Engineer: A lysine on one helix of this bacterial N-acetyltransferase meets both chains of our antibody Fv.
The target is: MKIEVTDVRNDHDDAFVVAQLRAYNAAFAVKDFKLLRVFARDADGSIIGGLLADTYWQYLEIHVLWVSEAHRNAGHASRLLDAAESEARQRGCMHAFLDTFSFQALGFYHKLGYSEFGRLEEFSGKYERHYLHKRLDDRSQ
The starting Fv is: VH: QVQLQESGAGLVKPSETLSLTCGVAGGSIDFQLWSWIRQPPGKGLEWIGEILPGIRTNYNPSLKSRVTISVDTSKSQFSLKLSSVTAADTAVYYCARFELDPSEDLGFDYWGQGTLVTVSS VL: DIQMTQSPSILSASVGDRVTITCRASQSVYTSLAWYQQKPGKAPTLVIYDVEHLASGVPSRFSGTESGTEFTLTISSLQPDDFATYYCQQSVGYSDTFGQGTKLEIK

Folding the sequences together gives this model.
Amino acid sequence: MKIEVTDVRNDHDDAFVVAQLRAYNAAFAVKDFKLLRVFARDADGSIIGGLLADTYWQYLEIHVLWVSEAHRNAGHASRLLDAAESEARQRGCMHAFLDTFSFQALGFYHKLGYSEFGRLEEFSGKYERHYLHKRLDDRSQ
Amino acid sequence: QVQLQESGAGLVKPSETLSLTCGVAGGSIDFQLWSWIRQPPGKGLEWIGEILPGIRTNYNPSLKSRVTISVDTSKSQFSLKLSSVTAADTAVYYCARFELDPSEDLGFDYWGQGTLVTVSS
Amino acid sequence: DIQMTQSPSILSASVGDRVTITCRASQSVYTSLAWYQQKPGKAPTLVIYDVEHLASGVPSRFSGTESGTEFTLTISSLQPDDFATYYCQQSVGYSDTFGQGTKLEIK
């Protein structure tokens, strides 16, 4: 047996390892992974904000939410997040989660109904990474 | 250029309901966070609560049992009702916008001019 | 709920002075802290957001810093227009909270 450590991408080897794990997982849960993308565009089609996420196993996982600084005064970030959650609900998702760093606006997600369930410390020696969750199934009150 | 204007009765009797409306001009009311903040004479600012239209409301826990904030998007207005008032509710009432962004906390960037509500017999 | 405690309550100073106003949070608010200026009979105006960023049109003599849960507003050379009441405010929690205010008066 030989152990190889590398920083060089190999699409074939990477895909083989991913496929083996996905084949194992198929015995436990349905294969329902689906991308979710929400974009805000100006009249010229240029992106002024976006949300990148996935849905699987009745969960929405949000990876990126961003709005350009020049367009912050129009509620685009809230609109993007609401649209993603609405699409996830239509797909049957009951939960959403994401993470955000302590130097970002944690209060934004709290105001949109997210609650912390975990955190990691000492990113770049001083920042925290907060993991946040929200129920999408209308049982929340 | 967003502009906010409070309106409503300036005198309210004890035990009655204080009711104010904030008109919003120069921008959409949807998907933005609208807040009520009050200031008793000679005292500091107290956050009352907020509404993100069609999405969520949040209230100051100490006032929550008496507060309702609502929005009428067709009129570009949001409103405050505070029930069972006492003299302690005498204050200048402000409406304000909190600018929401996932990267930075941008604060309350637009405020109304404020309206004094006196609770008196 | 996060409590914001300002000190001092009243600060007397002269034009040209360097002044500091302190705000302490009862728990971490990270960078979610703003400072407001209020003159008598007027609505508050935003001075600093996200701890250290100047709001539009605010003079560079204003600055903000942090150390742990303690935040400081500094005015490096006080001008007549700067005599006002100052409030800190956090927005990391489930409800926004203001400090109780610091009145900056002419000595």
């Amino acid at each position: 047996m030989k152990i190889e450590v590398t920083d060089v991408r190999n699409d074939h080897d990477d895909a083989f390892v991913v496929a083996q794990l996905r084949a194992y997982n198929a015995a436990f849960a349905v294969k329902d992974f689906k991308l979710l993308r929400v974009f805000a565009r100006d009249a010229d089609g240029s992106i002024i904000g976006g949300l990148l996420a996935d849905t699987y196993w009745q969960y929405l996982e949000i990876h990126v939410l961003w709005v350009s600084e020049a367009h912050r005064n129009a509620g685009h970030a809230s609109r993007l997040l609401d649209a993603a959650e609405s699409e996830a609900r239509q797909r049957g998702c009951m939960h959403a989660f994401l993470d955000t760093f302590s130097f970002q606006a944690l209060g934004f997600y709290h105001k949109l109904g997210y609650s912390e369930f975990g955190r990691l410390e000492e990113f770049s020696g001083k920042y925290e990474r907060h993991y946040l969750h929200k129920r999408l199934d209308d049982r929340s009150q | 250029q967003v502009q906010l204007q409070e309106s409503g009765a300036g005198l309210v009797k004890p035990s009655e309901t204080l009711s104010l409306t904030c008109g919003v001009a120069g921008g959409s009311i949807d998907f933005q966070l609208w807040s009520w903040i009050r200031q008793p004479p000679g005292k500091g600012l107290e956050w009352i609560g907020e509404i993100l239209p069609g999405i969520r409301t949040n209230y100051n826990p100490s006032l929550k049992s008496r507060v309702t904030i609502s929005v009428d998007t067709s009129k570009s207005q949001f409103s405050l009702k505070l029930s069972s008032v006492t003299a302690a509710d005498t204050a200048v009432y402000y409406c304000a916008r909190f600018e929401l962004d996932p990267s930075e906390d941008l604060g309350f960037d637009y405020w109304g001019q404020g309206t004094l509500v006196t609770v008196s017999s | 709920d996060i409590q914001m405690t300002q000190s001092p309550s009243i600060l007397s100073a002269s034009v040209g002075d360097r002044v500091t106003i302190t705000c302490r949070a009862s728990q971490s608010v990270y960078t979610s802290l703003a400072w407001y200026q209020q003159k008598p009979g007027k609505a508050p105006t935003l001075v600093i957001y996200d701890v250290e960023h100047l709001a539009s049109g605010v003079p560079s003599r204003f600055s903000g810093t942090e150390s742990g849960t303690e935040f400081t507003l500094t005015i490096s050379s006080l001008q007549p227009d700067d005599f006002a009441t100052y409030y800190c405010q956090q927005s990391v929690g489930y409800s926004d909270t203001f400090g109780q205010g610091t009145k900056l008066e002419i000595k």
How do they fit together?

Analyst: Every structure and effect on binding here is a computed estimate, plausible but unmeasured. Numbering is sequential along each chain; antibody residues are marked heavy or light, and the rest belong to the target. That lysine, K111, forms salt bridges with heavy E50 and light D96. In CDR-H3, heavy P102 nestles among L65, A77, F108 and Y109, while heavy D101 and heavy E104 pair with R72. Light Y30, in CDR-L1, lies against S102, L106, E128 and H130.

Engineer: What happens with heavy Q32→Y, heavy L100→Y, heavy D101→Y and light V92→N?

Analyst: The variant ranks far lower than the start, which remains our reference, the best design so far. Originally heavy Q32 touches A74, heavy L100 meets F108 and K111, heavy D101 pairs with R72, and light V92 rests on L106. The variant cannot be placed reliably, so crowding by the tyrosines and loss of the charge pair are only possible causes.

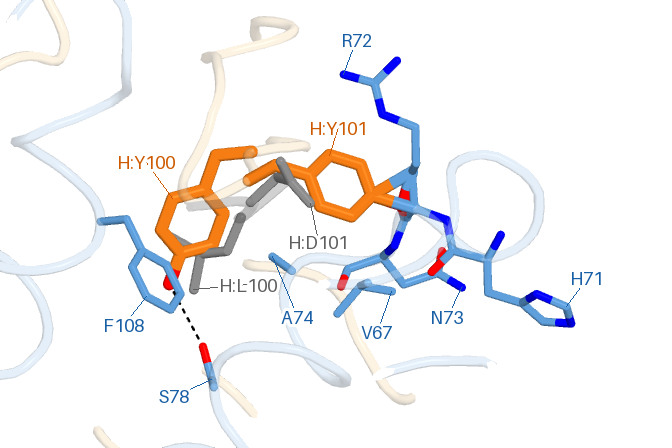
Heavy D101→Y and heavy L100→Y near target R72, N73 and F108, with old side chains gray, new ones orange and target residues blue. These views use one predicted model apiece and draw its polar contacts as dashes; some don't hold up in repeat predictions, and the text doesn't count them.

Engineer: And heavy I55→N, heavy E99→D, light Y30→N and light S91→N?

Analyst: The modelled interface deteriorates sharply, leaving no dependable arrangement. In the reference, heavy I55 touches D82, heavy E99 touches R72, and light S91 grazes G107 and K111. Light Y30 seems to have most to lose: asparagine probably cannot cover the same surface and still reach its hydrogen-bond partners, R119 and E128.

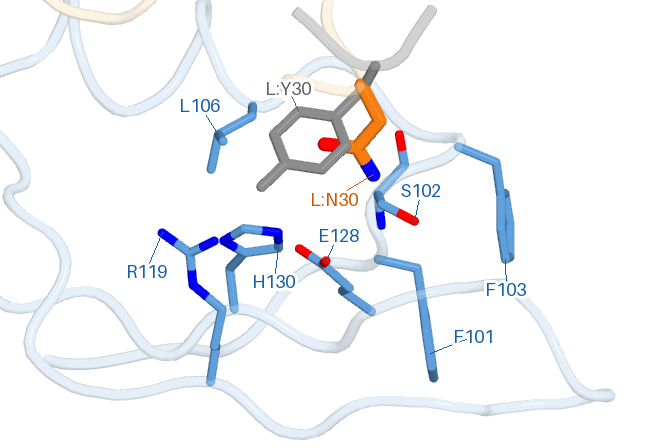
Light Y30→N, overlaid on the reference pose, beside target S102, L106, R119, E128 and H130.

Engineer: What about heavy P102→A with light Y30→A?

Analyst: That ranks far lower too. Alanine removes both the proline ring lodged by F108 and Y109 and the aromatic ring against L106 and H130. The new contacts are uncertain, but I infer that at least one ring is an anchor.

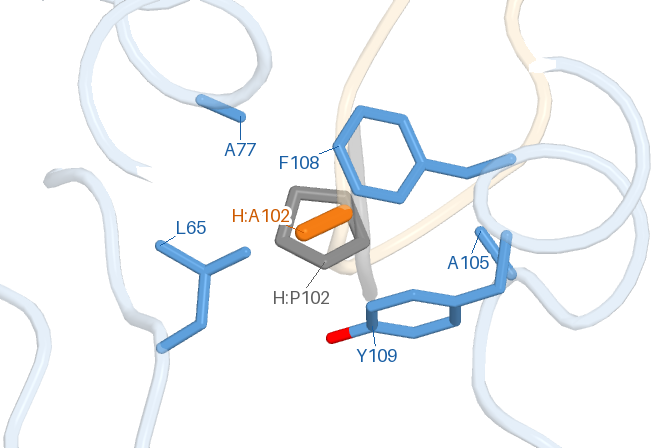
Heavy P102→A among target L65, A77, A105, F108 and Y109.

Engineer: How do heavy D101→E and light S91→G fare?

Analyst: They rank lower. Heavy E101 still touches R72 but trades the salt bridge for a hydrogen bond to the N73 backbone. Light G91 gains a backbone hydrogen bond to K111, while the Fv shifts and heavy R56 leaves L112 and G113. The acid's length may matter, though glycine's flexibility could also drive the shift.

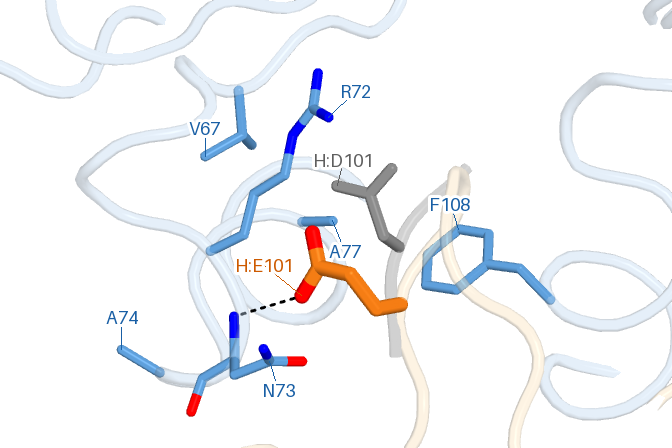
Heavy D101→E near target R72, N73 and A74.

Engineer: Suppose we take heavy I55→L and heavy D105→N.

Analyst: The ranking is essentially unchanged, so the reference stays. Heavy L55 touches D82 as isoleucine does and adds a backbone hydrogen bond to Q141. Heavy N105 settles closer to A105, while heavy E99 loses R72. These conservative replacements appear tolerated.

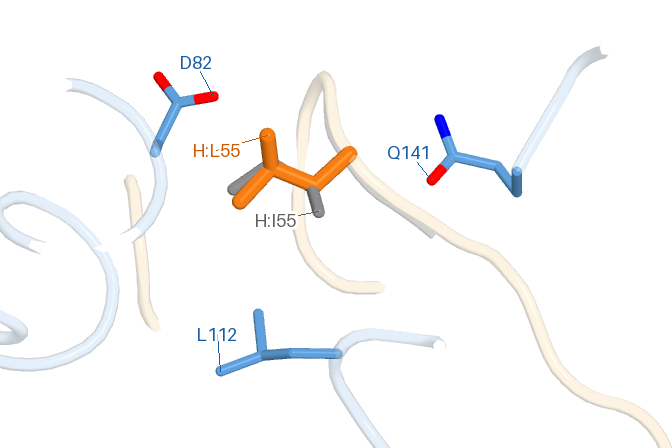
Heavy I55→L with target D82, L112 and Q141.

Engineer: And heavy I55→L with light T31→Y and light G93→S?

Analyst: The modelled interface improves, and all three enter the reference. In CDR-L1, light T31 only skims S102, F103 and Q104, whereas tyrosine rests against F103, a plausible aromatic pairing. Heavy L55 keeps D82, and light S93 stays marginal. Elsewhere, heavy N58 gains a hydrogen bond to the K111 backbone. The tyrosine is an attractive explanation, but its effect is not isolated.

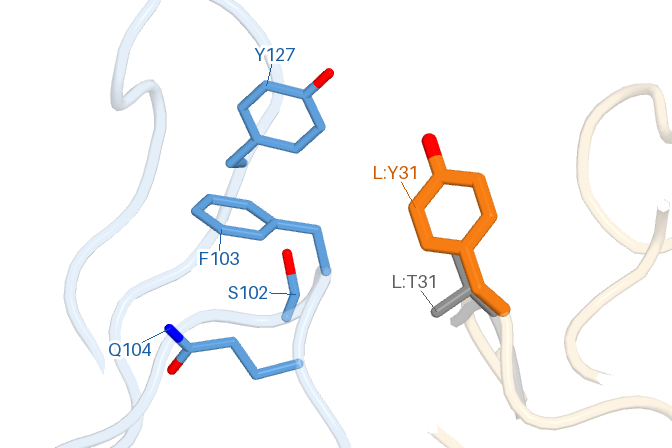
Light T31→Y beside target S102, F103, Q104 and Y127.

Engineer: From there, what do heavy N58→D, heavy P102→Y and light V92→A do?

Analyst: The variant ranks far lower and has no trustworthy placement. Tyrosine may be too large for the niche of heavy P102, whose backbone also bonds to that of A105. Light A92 offers L106 less surface than valine, and heavy D58 lacks the amide that presumably donates the bond to the K111 backbone.

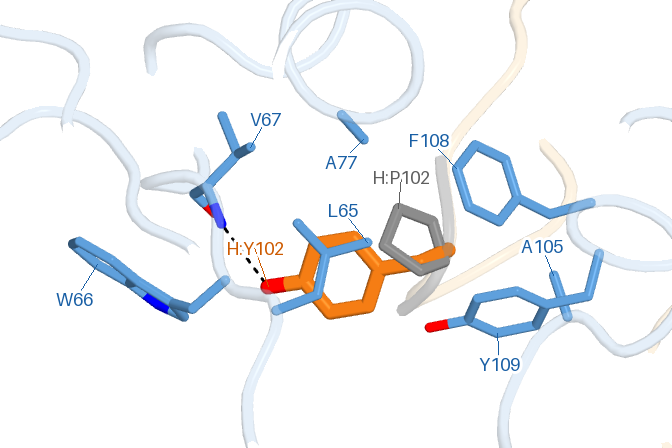
Heavy P102→Y among target L65, A77, A105, F108 and Y109.

Engineer: Consider heavy F31→M, heavy L33→D, heavy D101→L and light V92→I.

Analyst: The modelled interface deteriorates greatly. In CDR-H1, heavy F31 spans G75, R79 and D82, but methionine keeps only R79. Heavy D33 hardly reaches K111, so leucine's packing goes with no salt bridge in return. Heavy L101 touches R72 but cannot pair with its charge. Light I92 keeps L106 while losing the backbone bond to G107. These losses probably add up.

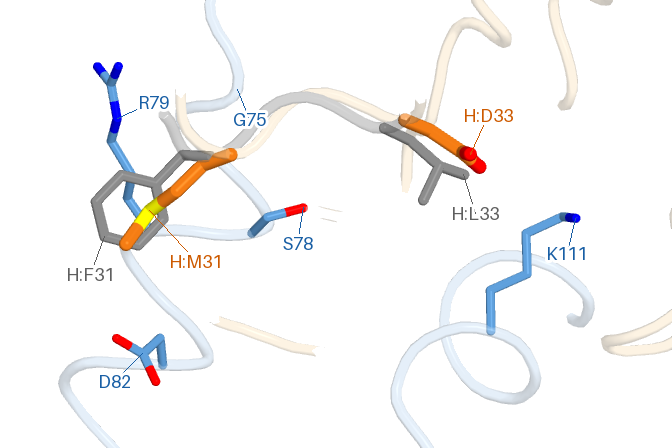
Heavy F31→M and heavy L33→D with target G75, S78, R79, D82 and K111.

Engineer: What of heavy R56→H and heavy P102→S?

Analyst: That pair ranks lower. Heavy H56 keeps L112 and Q141 but gives up G113 and arginine's hydrogen bond to the K111 backbone. Heavy S102 retains the backbone bond to A105 and most of proline's neighbours, but loses A77. A small polar side chain may suit this largely hydrophobic niche less well.

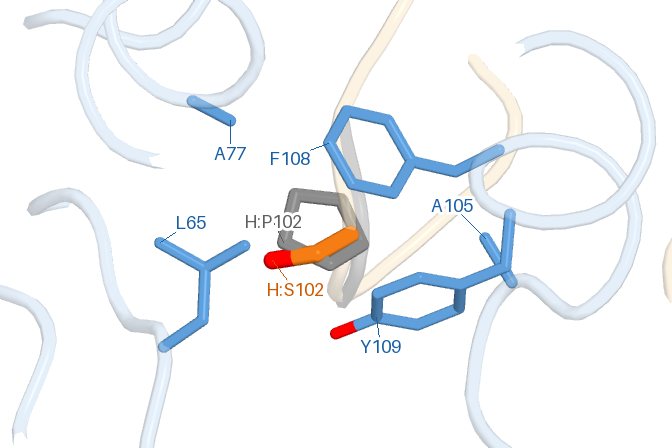
Heavy P102→S with target L65, A77, A105, F108 and Y109.

Engineer: How about heavy L100→I, heavy D101→T, heavy D105→G and light V92→P?

Analyst: It ranks far lower, with no reliable structure for the complex. Heavy L100 lies against F108, K111 and L112 in the reference, and heavy D105 just brushes A105. Branched residues and a glycine could reshape CDR-H3, and threonine removes a charge facing R72. Proline could also distort CDR-L3, where the light V92 backbone bonds to G107 and H110.

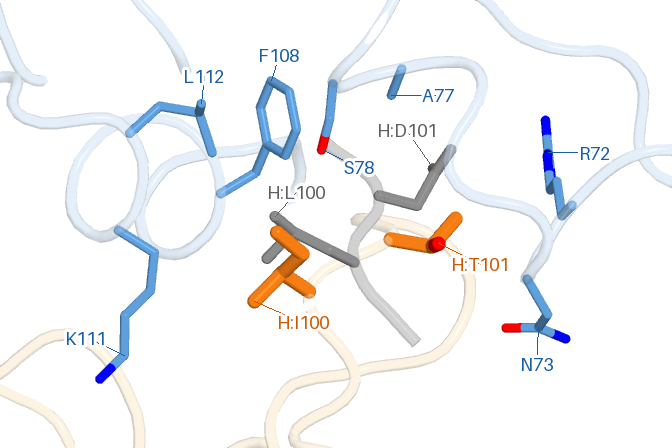
Heavy L100→I and heavy D101→T near target R72, F108, K111 and L112.

Engineer: What follows from heavy S103→Q and heavy E104→V?

Analyst: This variant ranks higher and becomes the reference. Heavy S103 hydrogen-bonds to R72, whereas the longer glutamine reaches the L65 backbone and pairs its own backbone with that of A105. Heavy V104 replaces a salt bridge to R72 with packing, but also removes an acid close to E69. Relief of that repulsion, the glutamine's bonds, or both may explain the gain.

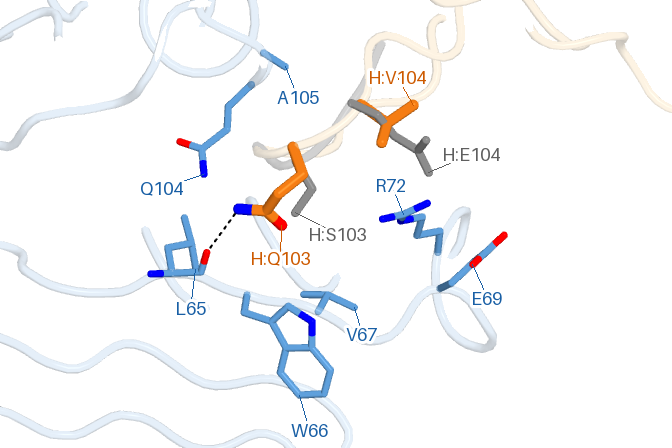
Heavy S103→Q and heavy E104→V near target L65, E69, R72 and A105.

Engineer: And heavy R56→P, heavy L100→W and heavy D105→I?

Analyst: The modelled interface deteriorates. Heavy W100 extends leucine's contact with F108 to K111 and L112, and heavy I105 leans on A105. However, heavy P56 loses arginine's hold on L112, G113 and Q141, while heavy L52 leaves L112 and heavy L55 leaves D82. The added CDR-H3 packing apparently fails to offset a loosened CDR-H2.

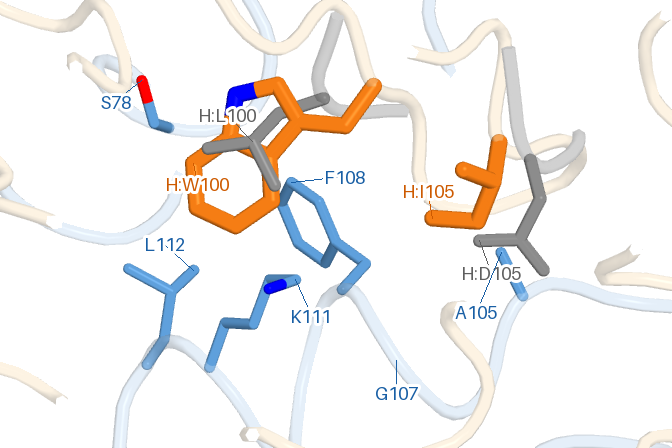
Heavy L100→W and heavy D105→I with target A105, F108, K111 and L112.

Engineer: Where do heavy E50→W, heavy L55→E, heavy N58→Q and heavy F98→E land?

Analyst: About level, so they are not kept. Around K111 the roles swap: heavy W50 keeps packing but loses the salt bridge, and heavy E98 supplies one in place of phenylalanine's packing. Heavy E55 and heavy Q58 no longer hold D82 and K111, while heavy E99 gains bonds to the A74 and G75 backbones. The lysine may accept its acid from either position.

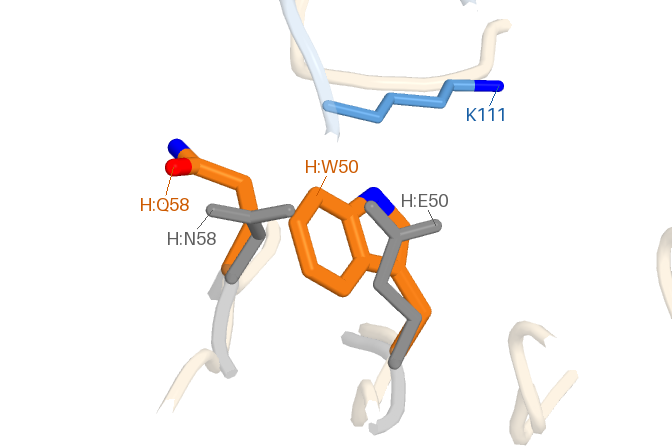
Heavy E50→W and heavy N58→Q around target K111.

Engineer: Take heavy F31→S, heavy D101→Y, light Y30→H and light V92→S.

Analyst: Together they rank lower. Heavy S31 hydrogen-bonds to R79 but loses D82. Heavy Y101 exchanges the R72 salt bridge for bonds to the V67 and E69 backbones. Light H30 bonds to H130 but lacks tyrosine's contacts with L106, R119 and E128, and light S92 scarcely meets L106. The new polar contacts seem insufficient to repay those losses.

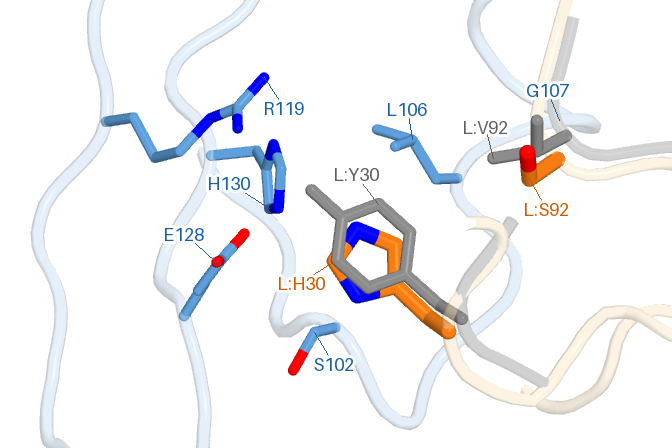
Light Y30→H and light V92→S near target L106, R119, E128 and H130.

Engineer: What about heavy L52→V, heavy R56→K, heavy D105→N and light V92→Y?

Analyst: The modelled interface improves, and all four carry forward. Light Y92 keeps L106 and adds packing against H110, although light Y94 loses its contacts there and at K111. Heavy N105 closes on A105 and bonds to the Q104 backbone, where its amide can act as a donor. Heavy V52 and heavy K56 both keep L112, releasing S78 and Q141 respectively. The ring and the amide are plausible contributors, though heavy D105→N also appears in an earlier, level variant.

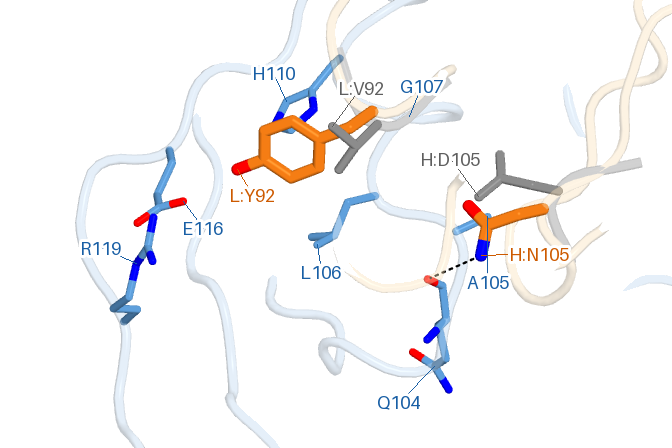
Light V92→Y and heavy D105→N with target Q104, A105, L106 and H110.

Engineer: And heavy V104→D with light Y92→S?

Analyst: The variant ranks lower. Heavy D104 forms a salt bridge with R72, but light S92 only grazes L106 and H110, which tyrosine covers. Heavy Q103 and heavy N105 also lose their bonds to the A105 and Q104 backbones. The extra charge pair apparently does not compensate.

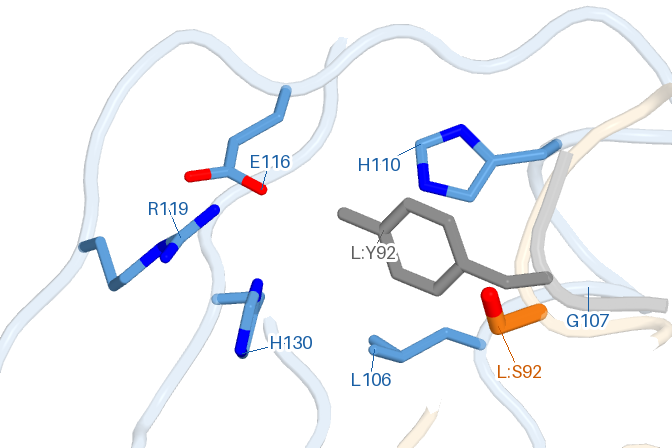
Light Y92→S beside target L106, G107 and H110.

Engineer: Which design comes out best overall?

Analyst: The current reference, which ranks far higher than the start and has a confidently predicted interface. Its heavy chain carries L52→V, I55→L, R56→K, S103→Q, E104→V and D105→N, and its light chain T31→Y, V92→Y and G93→S.
Its sequence is: VH: QVQLQESGAGLVKPSETLSLTCGVAGGSIDFQLWSWIRQPPGKGLEWIGEIVPGLKTNYNPSLKSRVTISVDTSKSQFSLKLSSVTAADTAVYYCARFELDPQVNLGFDYWGQGTLVTVSS VL: DIQMTQSPSILSASVGDRVTITCRASQSVYYSLAWYQQKPGKAPTLVIYDVEHLASGVPSRFSGTESGTEFTLTISSLQPDDFATYYCQQSYSYSDTFGQGTKLEIK

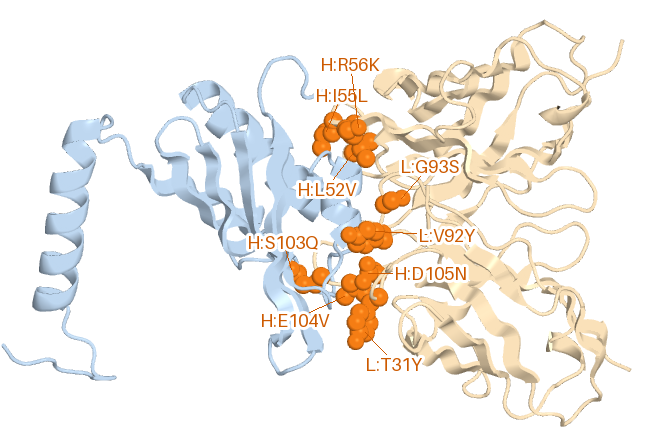
The whole final complex, with the target pale blue, the binder pale orange and side chains that differ from the start as orange spheres.

Engineer: So what does this target want from a binder?

Analyst: Since replacements always come in groups, each preference is an inference. The predictions favor a compact heavy P102 in the hydrophobic niche, heavy L100 against F108, and the short acid of heavy D101 on R72. They favor acids around the charge of K111, with nonpolar packing from heavy L33. Aromatic rings suit the surrounding surfaces: heavy F31 along R79 and D82, light Y30 reaching R119 and E128, light Y31 on F103, and light Y92 on L106 and H110. Heavy positions 103 to 105 do best uncharged, with amides bonding to target backbone on either side of a valine.

They argue against shrinking those rings, replacing heavy D101 or heavy P102, putting proline at heavy 56 or light 92, or returning an acid to heavy 104 near E69.